# Side-chain changes in an antibody Fv designed against an anti-sigma factor antagonist

Target, an anti-sigma factor antagonist from unclassified Syntrophobacteraceae: MKINELKNDNVVILELEGRLDSSSLSDIESRLPGLIASGEQNILLDFSRLDYINSAGLRVLILAGKQLRKTGGRIVLCSMQEYIKEVFDISGFSNFFKILGSQSEALEAFR

Starting Fv, with heavy (H:) and light (L:) chains each numbered sequentially: VH: EVQLVESGGGLVQPGGSLRLSCATSGFTDGPYADSWVRQPPGKALEWLGFILGSKSRITTEYSASVKGRFSISRDNSQSILYLQMNTLRAEDSATYYCARIEASINQFKYWGQGTSVTVSS VL: DIVMTQSPSSLAVSAGEKVTMSCKSSQSLDDDDFDNKFLAWYQQKPGQSPKLLIYWISNRYSGVPDRFTGSGSGTDFTLTINGVQAEDLAVYYCKQGPLLTTFGGGTKLELK

Folding the sequences together gives this model.
């Protein structure tokens, strides 16, 4: 699992690559809460290079979303492959996250 | 209407292998996943694993109880999914169901009739 | 993993009576946007495959009579049958989760 971190104005962008599962959670599981604790309120996750996600990965994202709501922040997801989107749809979480087609479209959602 | 029909159950010795089939028919509008669920005689239902409906990529996940011994695959040309069971044990004796989750309600909407597996010397 | 515990394991009632059965999870299924809505109930009549009865805690599936009511939150969930009928003879299972999913041990309903 590889994470490329960028910042655009007040939005932290995390570009995810590889797998988000029980064996690969450690970086995202520490980095997301760390960013939120440091005061970041606008977080964008780019899924364009993510190949796999399971329930453990989903729970990490859900927890981050809960933390951001307590501080008035937002998390937006973008650029999912079809099969990744299917995991969100079947798990029932598509309506809990704002999921957009591209990074540029997602950045507009923060404006 | 979606229909699921299991087959391939039978008697097998401990340590043996068996492949179950689930013939699928009908149309699902939208995302879905197919799962295997088993039920030992007189006992509760146990989820075993799923395969996503997407044909562009094979995506599976398994319960801890069977991971490494069981695998799920699909033959899209025949609309059949399989459960390959290896290193079978007496506690794997059960009725095996295939079932479909559709994203609209996130629950097992369709079930097959089940096929019986007995692991006994 | 989340363990689902159902009680009682069996009960016998007369037709027309109200029945309540319990399902408890080892972890809160409360409340936030994400996990707590995926509690479901399944009915399995003798010799048949399971059938979906209730989803999202309290939503009746298509064709399910309104005598069936699901409720609860957190770790505590109930299925209520208000006016039990002969065709309700079955084992009832609760289930958590849409992906990594766990069934309860079941409650067997018998008619006197």
């Amino acid at each position: 699992m590889k994470i490329n971190e960028l910042k655009n104005d007040n939005v932290v962008i995390l570009e995810l690559e590889g797998r988000l599962d029980s064996s690969s959670l450690s970086d995202i599981e520490s980095r997301l809460p760390g960013l939120i604790a440091s005061g970041e309120q606008n977080i964008l996750l780019d899924f364009s290079r993510l190949d796999y996600i399971n329930s453990a990965g989903l729970r990490v994202l859900i927890l981050a979303g809960k933390q951001l709501r307590k501080t008035g922040g937002r998390i937006v997801l973008c650029s999912m492959q079809e099969y990744i989107k299917e995991v969100f749809d079947i798990s029932g979480f598509s309506n809990f996250f704002k999921i957009l087609g591209s990074q540029s479209e997602a950045l507009e959602a923060f404006r | 209407e979606v229909q699921l029909v299991e087959s391939g159950g039978g008697l097998v010795q401990p340590g043996g292998s068996l492949r179950l089939s689930c013939a699928t028919s009908g149309f699902t509008d939208g995302p879905y996943a197919d799962s295997w669920v088993r039920q030992p005689p007189g006992k509760a239902l146990e989820w075993l694993g799923f395969i996503l409906g997407s044909k562009s990529r094979i995506t599976t996940e398994y319960s801890a109880s069977v991971k490494g011994r069981f695998s799920i695959s699909r033959d899209n040309s025949q609309s059949i999914l399989y459960l390959q069971m290896n290193t079978l044990r007496a506690e794997d004796s059960a009725t095996y169901y295939c079932a479909r989750i559709e994203a609209s309600i996130n629950q097992f909407k369709y079930w097959g009739q089940g096929t019986s597996v007995t692991v006994s010397s | 993993d989340i363990v689902m515990t159902q009680s009682p394991s069996s009960l016998a009632v007369s037709a027309g009576e109200k029945v309540t059965m319990s399902c408890k999870s080892s972890q809160s299924l409360d409340d936030d946007d994400f996990d707590n809505k995926f509690l479901a109930w399944y009915q399995q009549k003798p010799g048949q495959s399971p059938k979906l009865l209730i989803y999202w805690i309290s939503n009746r599936y298509s064709g399910v009579p309104d005598r069936f009511t699901g409720s609860g939150s957190g770790t505590d969930f109930t299925l209520t049958i208000n006016g039990v009928q002969a065709e309700d003879l079955a084992v009832y299972y609760c289930k958590q989760g849409p992906l990594l999913t766990t069934f309860g041990g079941g409650t067997k309903l018998e008619l006197k």

All structures and binding effects described here were computed, and none was measured.

## H:I101->W, L:D33->S and L:F34->W

Together, H:I101->W, L:D33->S and L:F34->W were predicted to destabilize the complex severely relative to the starting design, the initial reference. In CDR-L1, L:F34 had rested against target I62, K66, F93 and F96, while L:D33 grazed R69. H:I101 of CDR-H3 had only brushed target I90. The new design could not be placed reliably. Tryptophan may have been too bulky at either site, but no single change could be blamed.

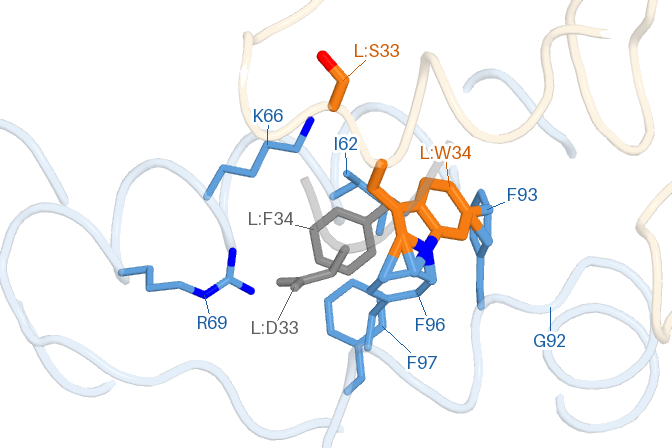
L:F34->W and L:D33->S with target I62, K66, R69, F93 and F96, showing old side chains in gray, new ones in orange and target residues in blue. In every panel, a dashed line is a polar contact in that particular model; the description keeps to bonds found in a majority of the models.

## L:T101->N

Predicted affinity was higher with L:T101->N, and this design became the reference. Neither residue at this CDR-L3 position made lasting contact with the target, although nearby L:L99 gained packing against target S55. Any benefit was probably indirect, perhaps through the shape of the loop.

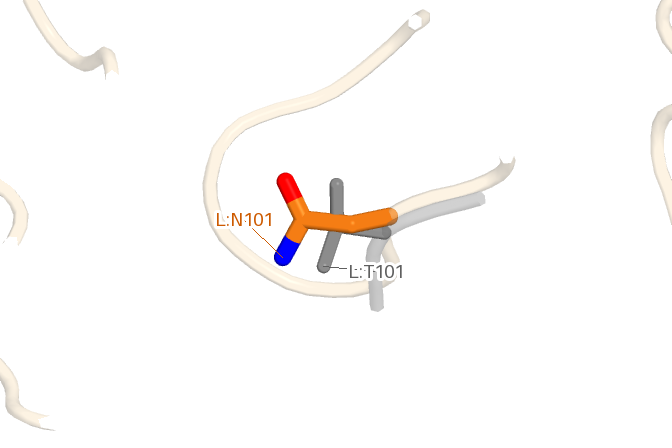
L:T101->N, with no target residue close enough to be drawn.

## L:L99->G

The calculation strongly disfavored L:L99->G. This CDR-L3 leucine had lain against the helical target residues S55, I90 and S91, and without it no dependable binding mode emerged. Glycine removes the nonpolar side chain and loosens the backbone, and either effect could have undone an anchor point.

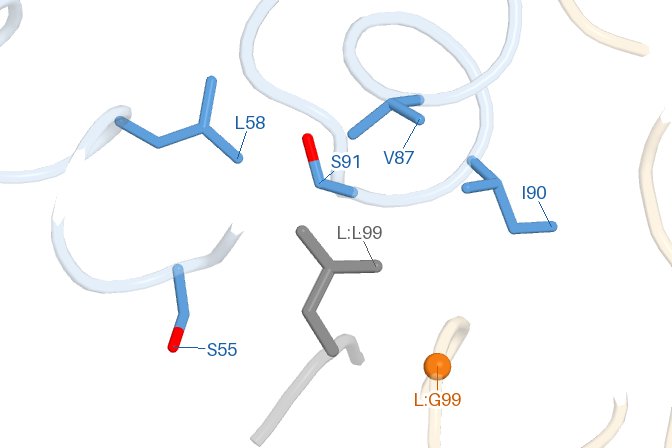
L:L99->G with target S55, L58, V87, I90 and S91.

## L:D30->L

L:D30->L left predicted affinity essentially unchanged and was not kept. The CDR-L1 aspartate had skimmed target K66, and the leucine made similarly slight contact with F93. L:L99 and L:L100 also lost their packing against target S55. Position L:30 seemed too peripheral for its charge to matter much.

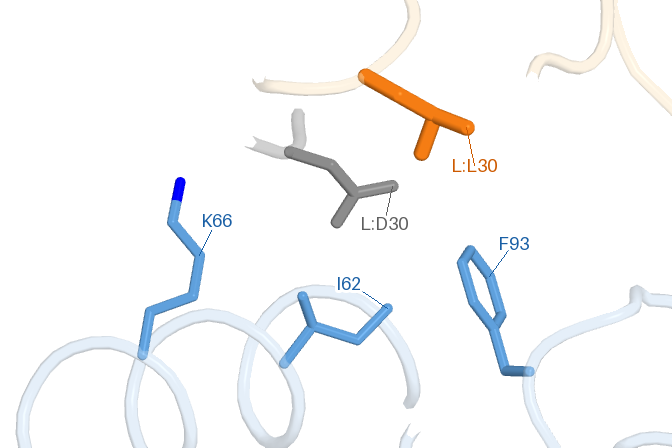
L:D30->L with target I62, K66 and F93.

## H:G53->A

H:G53->A was predicted to destabilize the complex. The CDR-H2 glycine had lightly touched target E86, whereas alanine made no persistent contact. The backbone hydrogen bond from H:S54 to E86 disappeared, as did contacts of H:P31 with target D89 and L:F38 with G92. New packing of H:P31 against E86 and H:L52 against V87 evidently did not compensate. The loop may need a conformation that glycine adopts more easily.

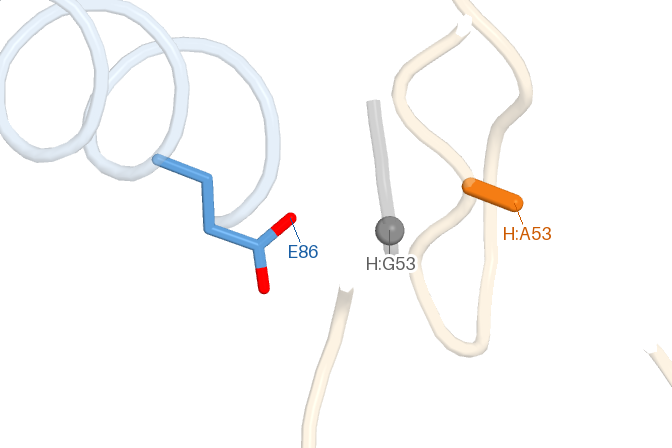
H:G53->A with target E86.

## L:F34->I

The calculation was indifferent to L:F34->I, so the reference stood. Phenylalanine had contacted target R69 and F96, while isoleucine settled against F93. A branched aliphatic side chain apparently served this largely nonpolar patch as well as a ring. The H:S54 backbone bond to target E86 was lost here too, suggesting that its loss alone did not explain the preceding result.

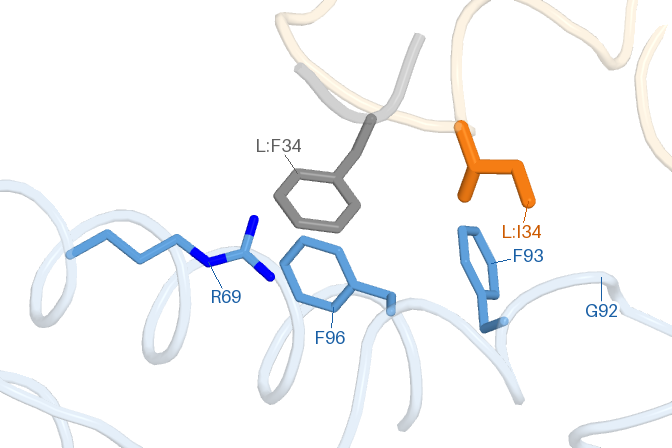
L:F34->I with target R69, G92, F93 and F96.

## L:F38->L

With L:F38->L, predicted affinity stayed about level, and the change was set aside. The CDR-L1 ring had covered target S91, G92 and F93, but the smaller leucine held no regular contact. H:N106 also lost its hydrogen bonds to the backbone of target D89 and I90, and L:L99 left S55, while H:P31 gained contact with E86. The contacts did not explain why these losses cost so little.

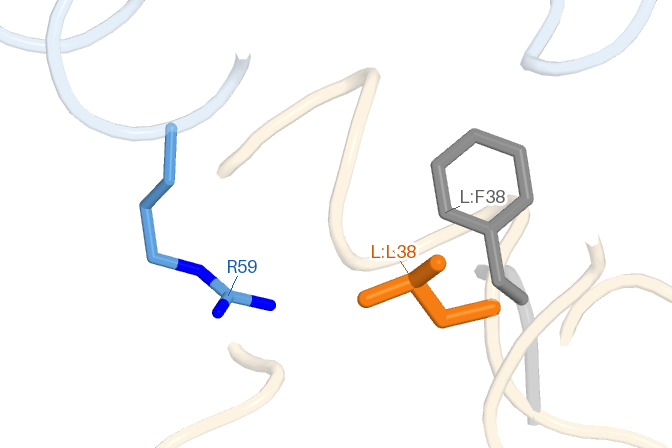
L:F38->L with target R59, the old binder superimposed on the new pose.

## H:R57->Y

Predicted affinity was lower for H:R57->Y. The CDR-H2 arginine had lain against target D51 and Y83, hydrogen bonding to the latter. Tyrosine instead met target Y52 and V87 and bonded to the backbone of I53. The binder shifted, with H:E61 exchanging its hydrogen bond to target Y52 for one to S55, and H:S54 losing its bond to E86. A long, positive side chain probably suited the site beside acidic D51 better than a rigid, neutral ring.

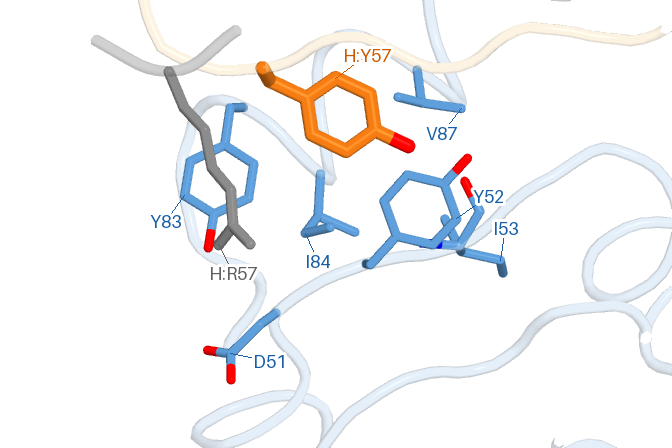
H:R57->Y with target D51, Y52, I53, Y83 and V87.

## H:L52->V

H:L52->V was predicted neither to stabilize nor to destabilize the complex, and was not adopted. Leucine in this CDR-H2 position had pressed against target E86, while the shorter valine only grazed E86, V87 and I90. H:T59 gained packing against target V87, L:L99 lost it against I90, and H:E61 switched from Y52 to S55. These adjustments may have roughly cancelled.

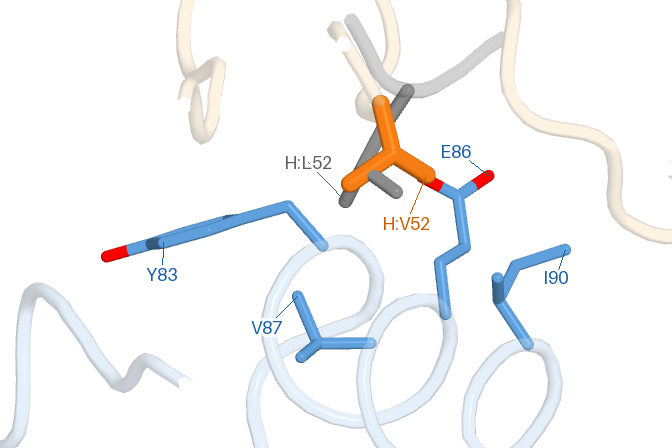
H:L52->V with target Y83, E86, V87 and I90.

## H:L52->Y, H:S54->R and L:D30->E

The combination of H:L52->Y, H:S54->R and L:D30->E had little effect on predicted affinity, leaving the reference in place. H:Y52 lay against target V87 and I90 rather than E86. H:R54 replaced the serine's backbone bond to target E86 with salt bridges to E82 and E86, and L:E30 lost the faint contact with K66. H:E61 again turned to target S55, and L:L99 left I90. Exposed salt bridges often yield little because they compete with water, though opposing effects among the changes were also possible.

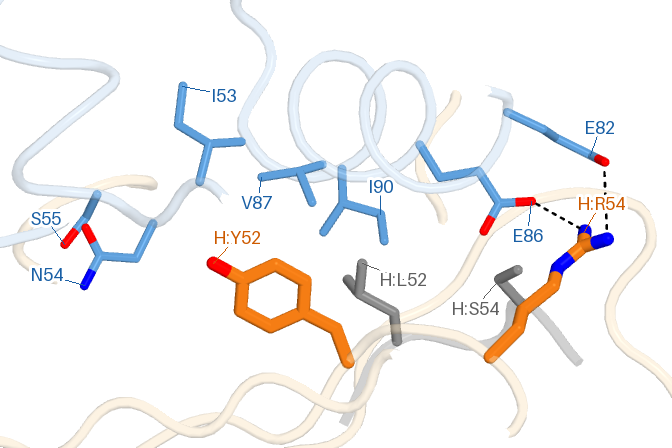
H:L52->Y and H:S54->R with target E82, E86, V87 and I90.

## L:P98->T

L:P98->T was predicted to stabilize the complex and gave the new reference. Proline in CDR-L3 had simply rested against target S91. Threonine kept that contact and added a hydrogen bond to the S91 backbone, which proline, lacking a donor, cannot make. H:P31 gained contact with target E86, and H:E61 traded Y52 for the side chain and backbone of S55. Because that trade had also occurred without any gain, the bond to S91 was the likelier cause.

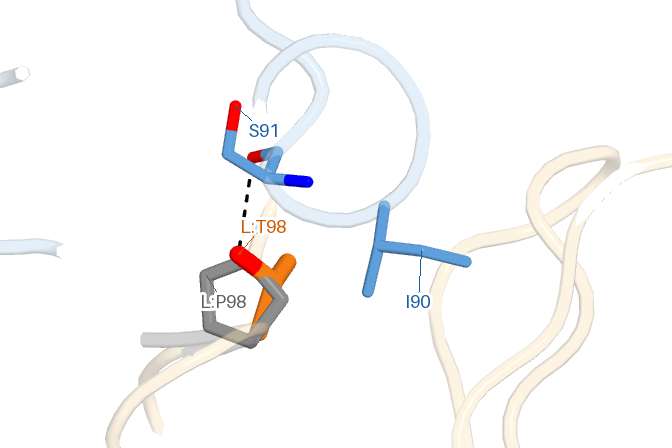
L:P98->T with target I90 and S91.

## H:S56->V, L:D33->A and L:L100->K

Predicted affinity was far lower when H:S56->V, L:D33->A and L:L100->K were made together. H:V56 lost the serine's slight contact with target Y83, L:A33 reached K66 where the aspartate had lacked a stable partner, and L:K100 lay against S55 as leucine had. H:T60 lost its backbone bond to target Y52, and H:P31 and H:A103 left D89, although H:S54 and H:T59 gained bonds to E86 and Y83. Placing a charge at the CDR-L3 interface may have been costly, but the contacts did not single out a cause.

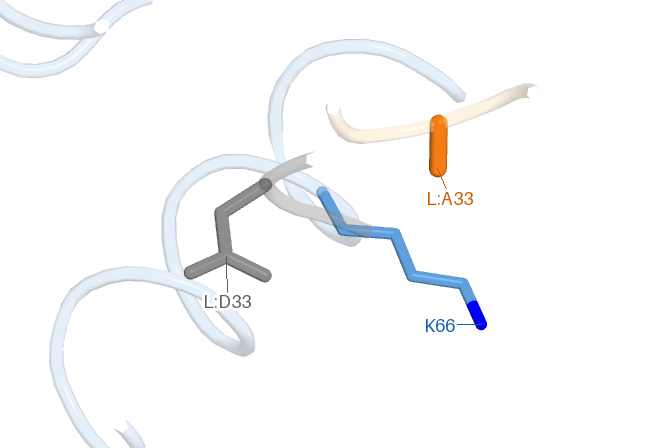
L:D33->A with target K66, the old binder superimposed on the new pose.

## H:L52->V, H:K55->S and H:I58->S

The CDR-H2 changes H:L52->V, H:K55->S and H:I58->S were jointly favored by the calculation and were carried into the reference. Leucine at H:52 had by then only skimmed target Y83, E86, V87 and I90, whereas valine fitted closely against E86 and I90. H:55 stayed clear of the target, and H:58 remained in marginal contact with Y52. Valine alone had been neutral in an earlier reference, so the gain could have depended on the serines, the presence of L:T98, or both.

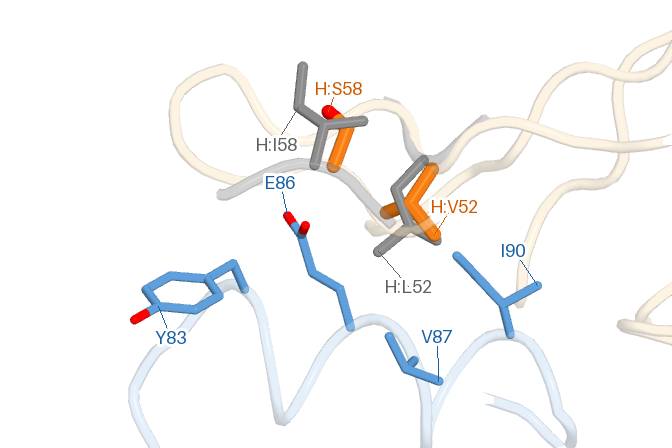
H:L52->V and H:I58->S with target Y83, E86, V87 and I90.

## L:F34->Y

Predicted affinity hardly moved with L:F34->Y, and phenylalanine was retained. It had spanned target G92, F93, N95 and F96, while tyrosine kept only F93. As with isoleucine, nonpolar contact with F93 seemed sufficient, and the added hydroxyl brought no evident benefit.

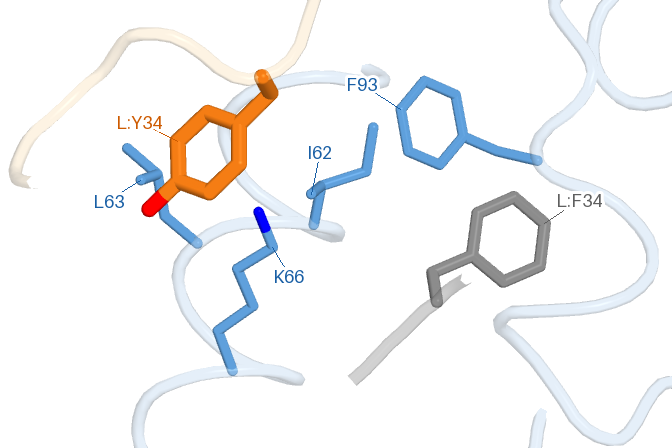
L:F34->Y with target I62, L63, K66 and F93, the old binder superimposed on the new pose.

## The final design

The best design carried L:T101->N, L:P98->T, H:L52->V, H:K55->S and H:I58->S. Its predicted affinity was far higher than that of the starting Fv, and its interface was modelled with confidence.

Final sequence: VH: EVQLVESGGGLVQPGGSLRLSCATSGFTDGPYADSWVRQPPGKALEWLGFIVGSSSRSTTEYSASVKGRFSISRDNSQSILYLQMNTLRAEDSATYYCARIEASINQFKYWGQGTSVTVSS VL: DIVMTQSPSSLAVSAGEKVTMSCKSSQSLDDDDFDNKFLAWYQQKPGQSPKLLIYWISNRYSGVPDRFTGSGSGTDFTLTINGVQAEDLAVYYCKQGTLLNTFGGGTKLELK

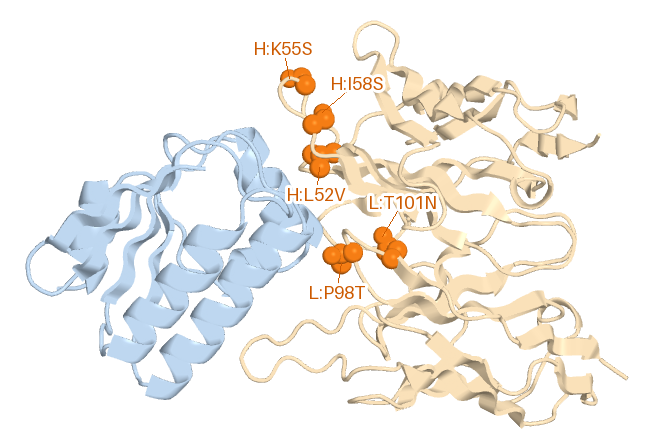
The final complex, with the target in pale blue, the binder in pale orange and side chains that differ from the start as orange spheres.

## What the predictions favored against this target

The modelled interface centered on the target's helical residues from E86 to S91, together with S55. The predictions favored leucine at L:99, against S55, V87, I90 and S91, and a small hydrogen-bond donor at L:98 for the S91 backbone. Compact nonpolar side chains at H:31, H:33 and H:52 surrounded I90, although H:52 tolerated several sizes.

Along the target loop from D51 to N54, the calculation preferred arginine to tyrosine at H:57, where it formed a salt bridge with D51 in the final model. H:T59, H:T60 and H:E61 supplied hydrogen bonds to target I53, Y52 and S55, respectively. Glycine at H:53 and asparagine at L:101 were favored, probably for loop shape. The patch around target F93 was more permissive, accepting phenylalanine, isoleucine or tyrosine at L:34.

The changes to avoid, by these predictions, were removing the L:99 side chain, adding one at H:53 and placing tyrosine at H:57. Tryptophan at H:101 or L:34, valine at H:56, lysine at L:100 and loss of the L:33 aspartate remained suspect, but each had been tried only alongside other changes.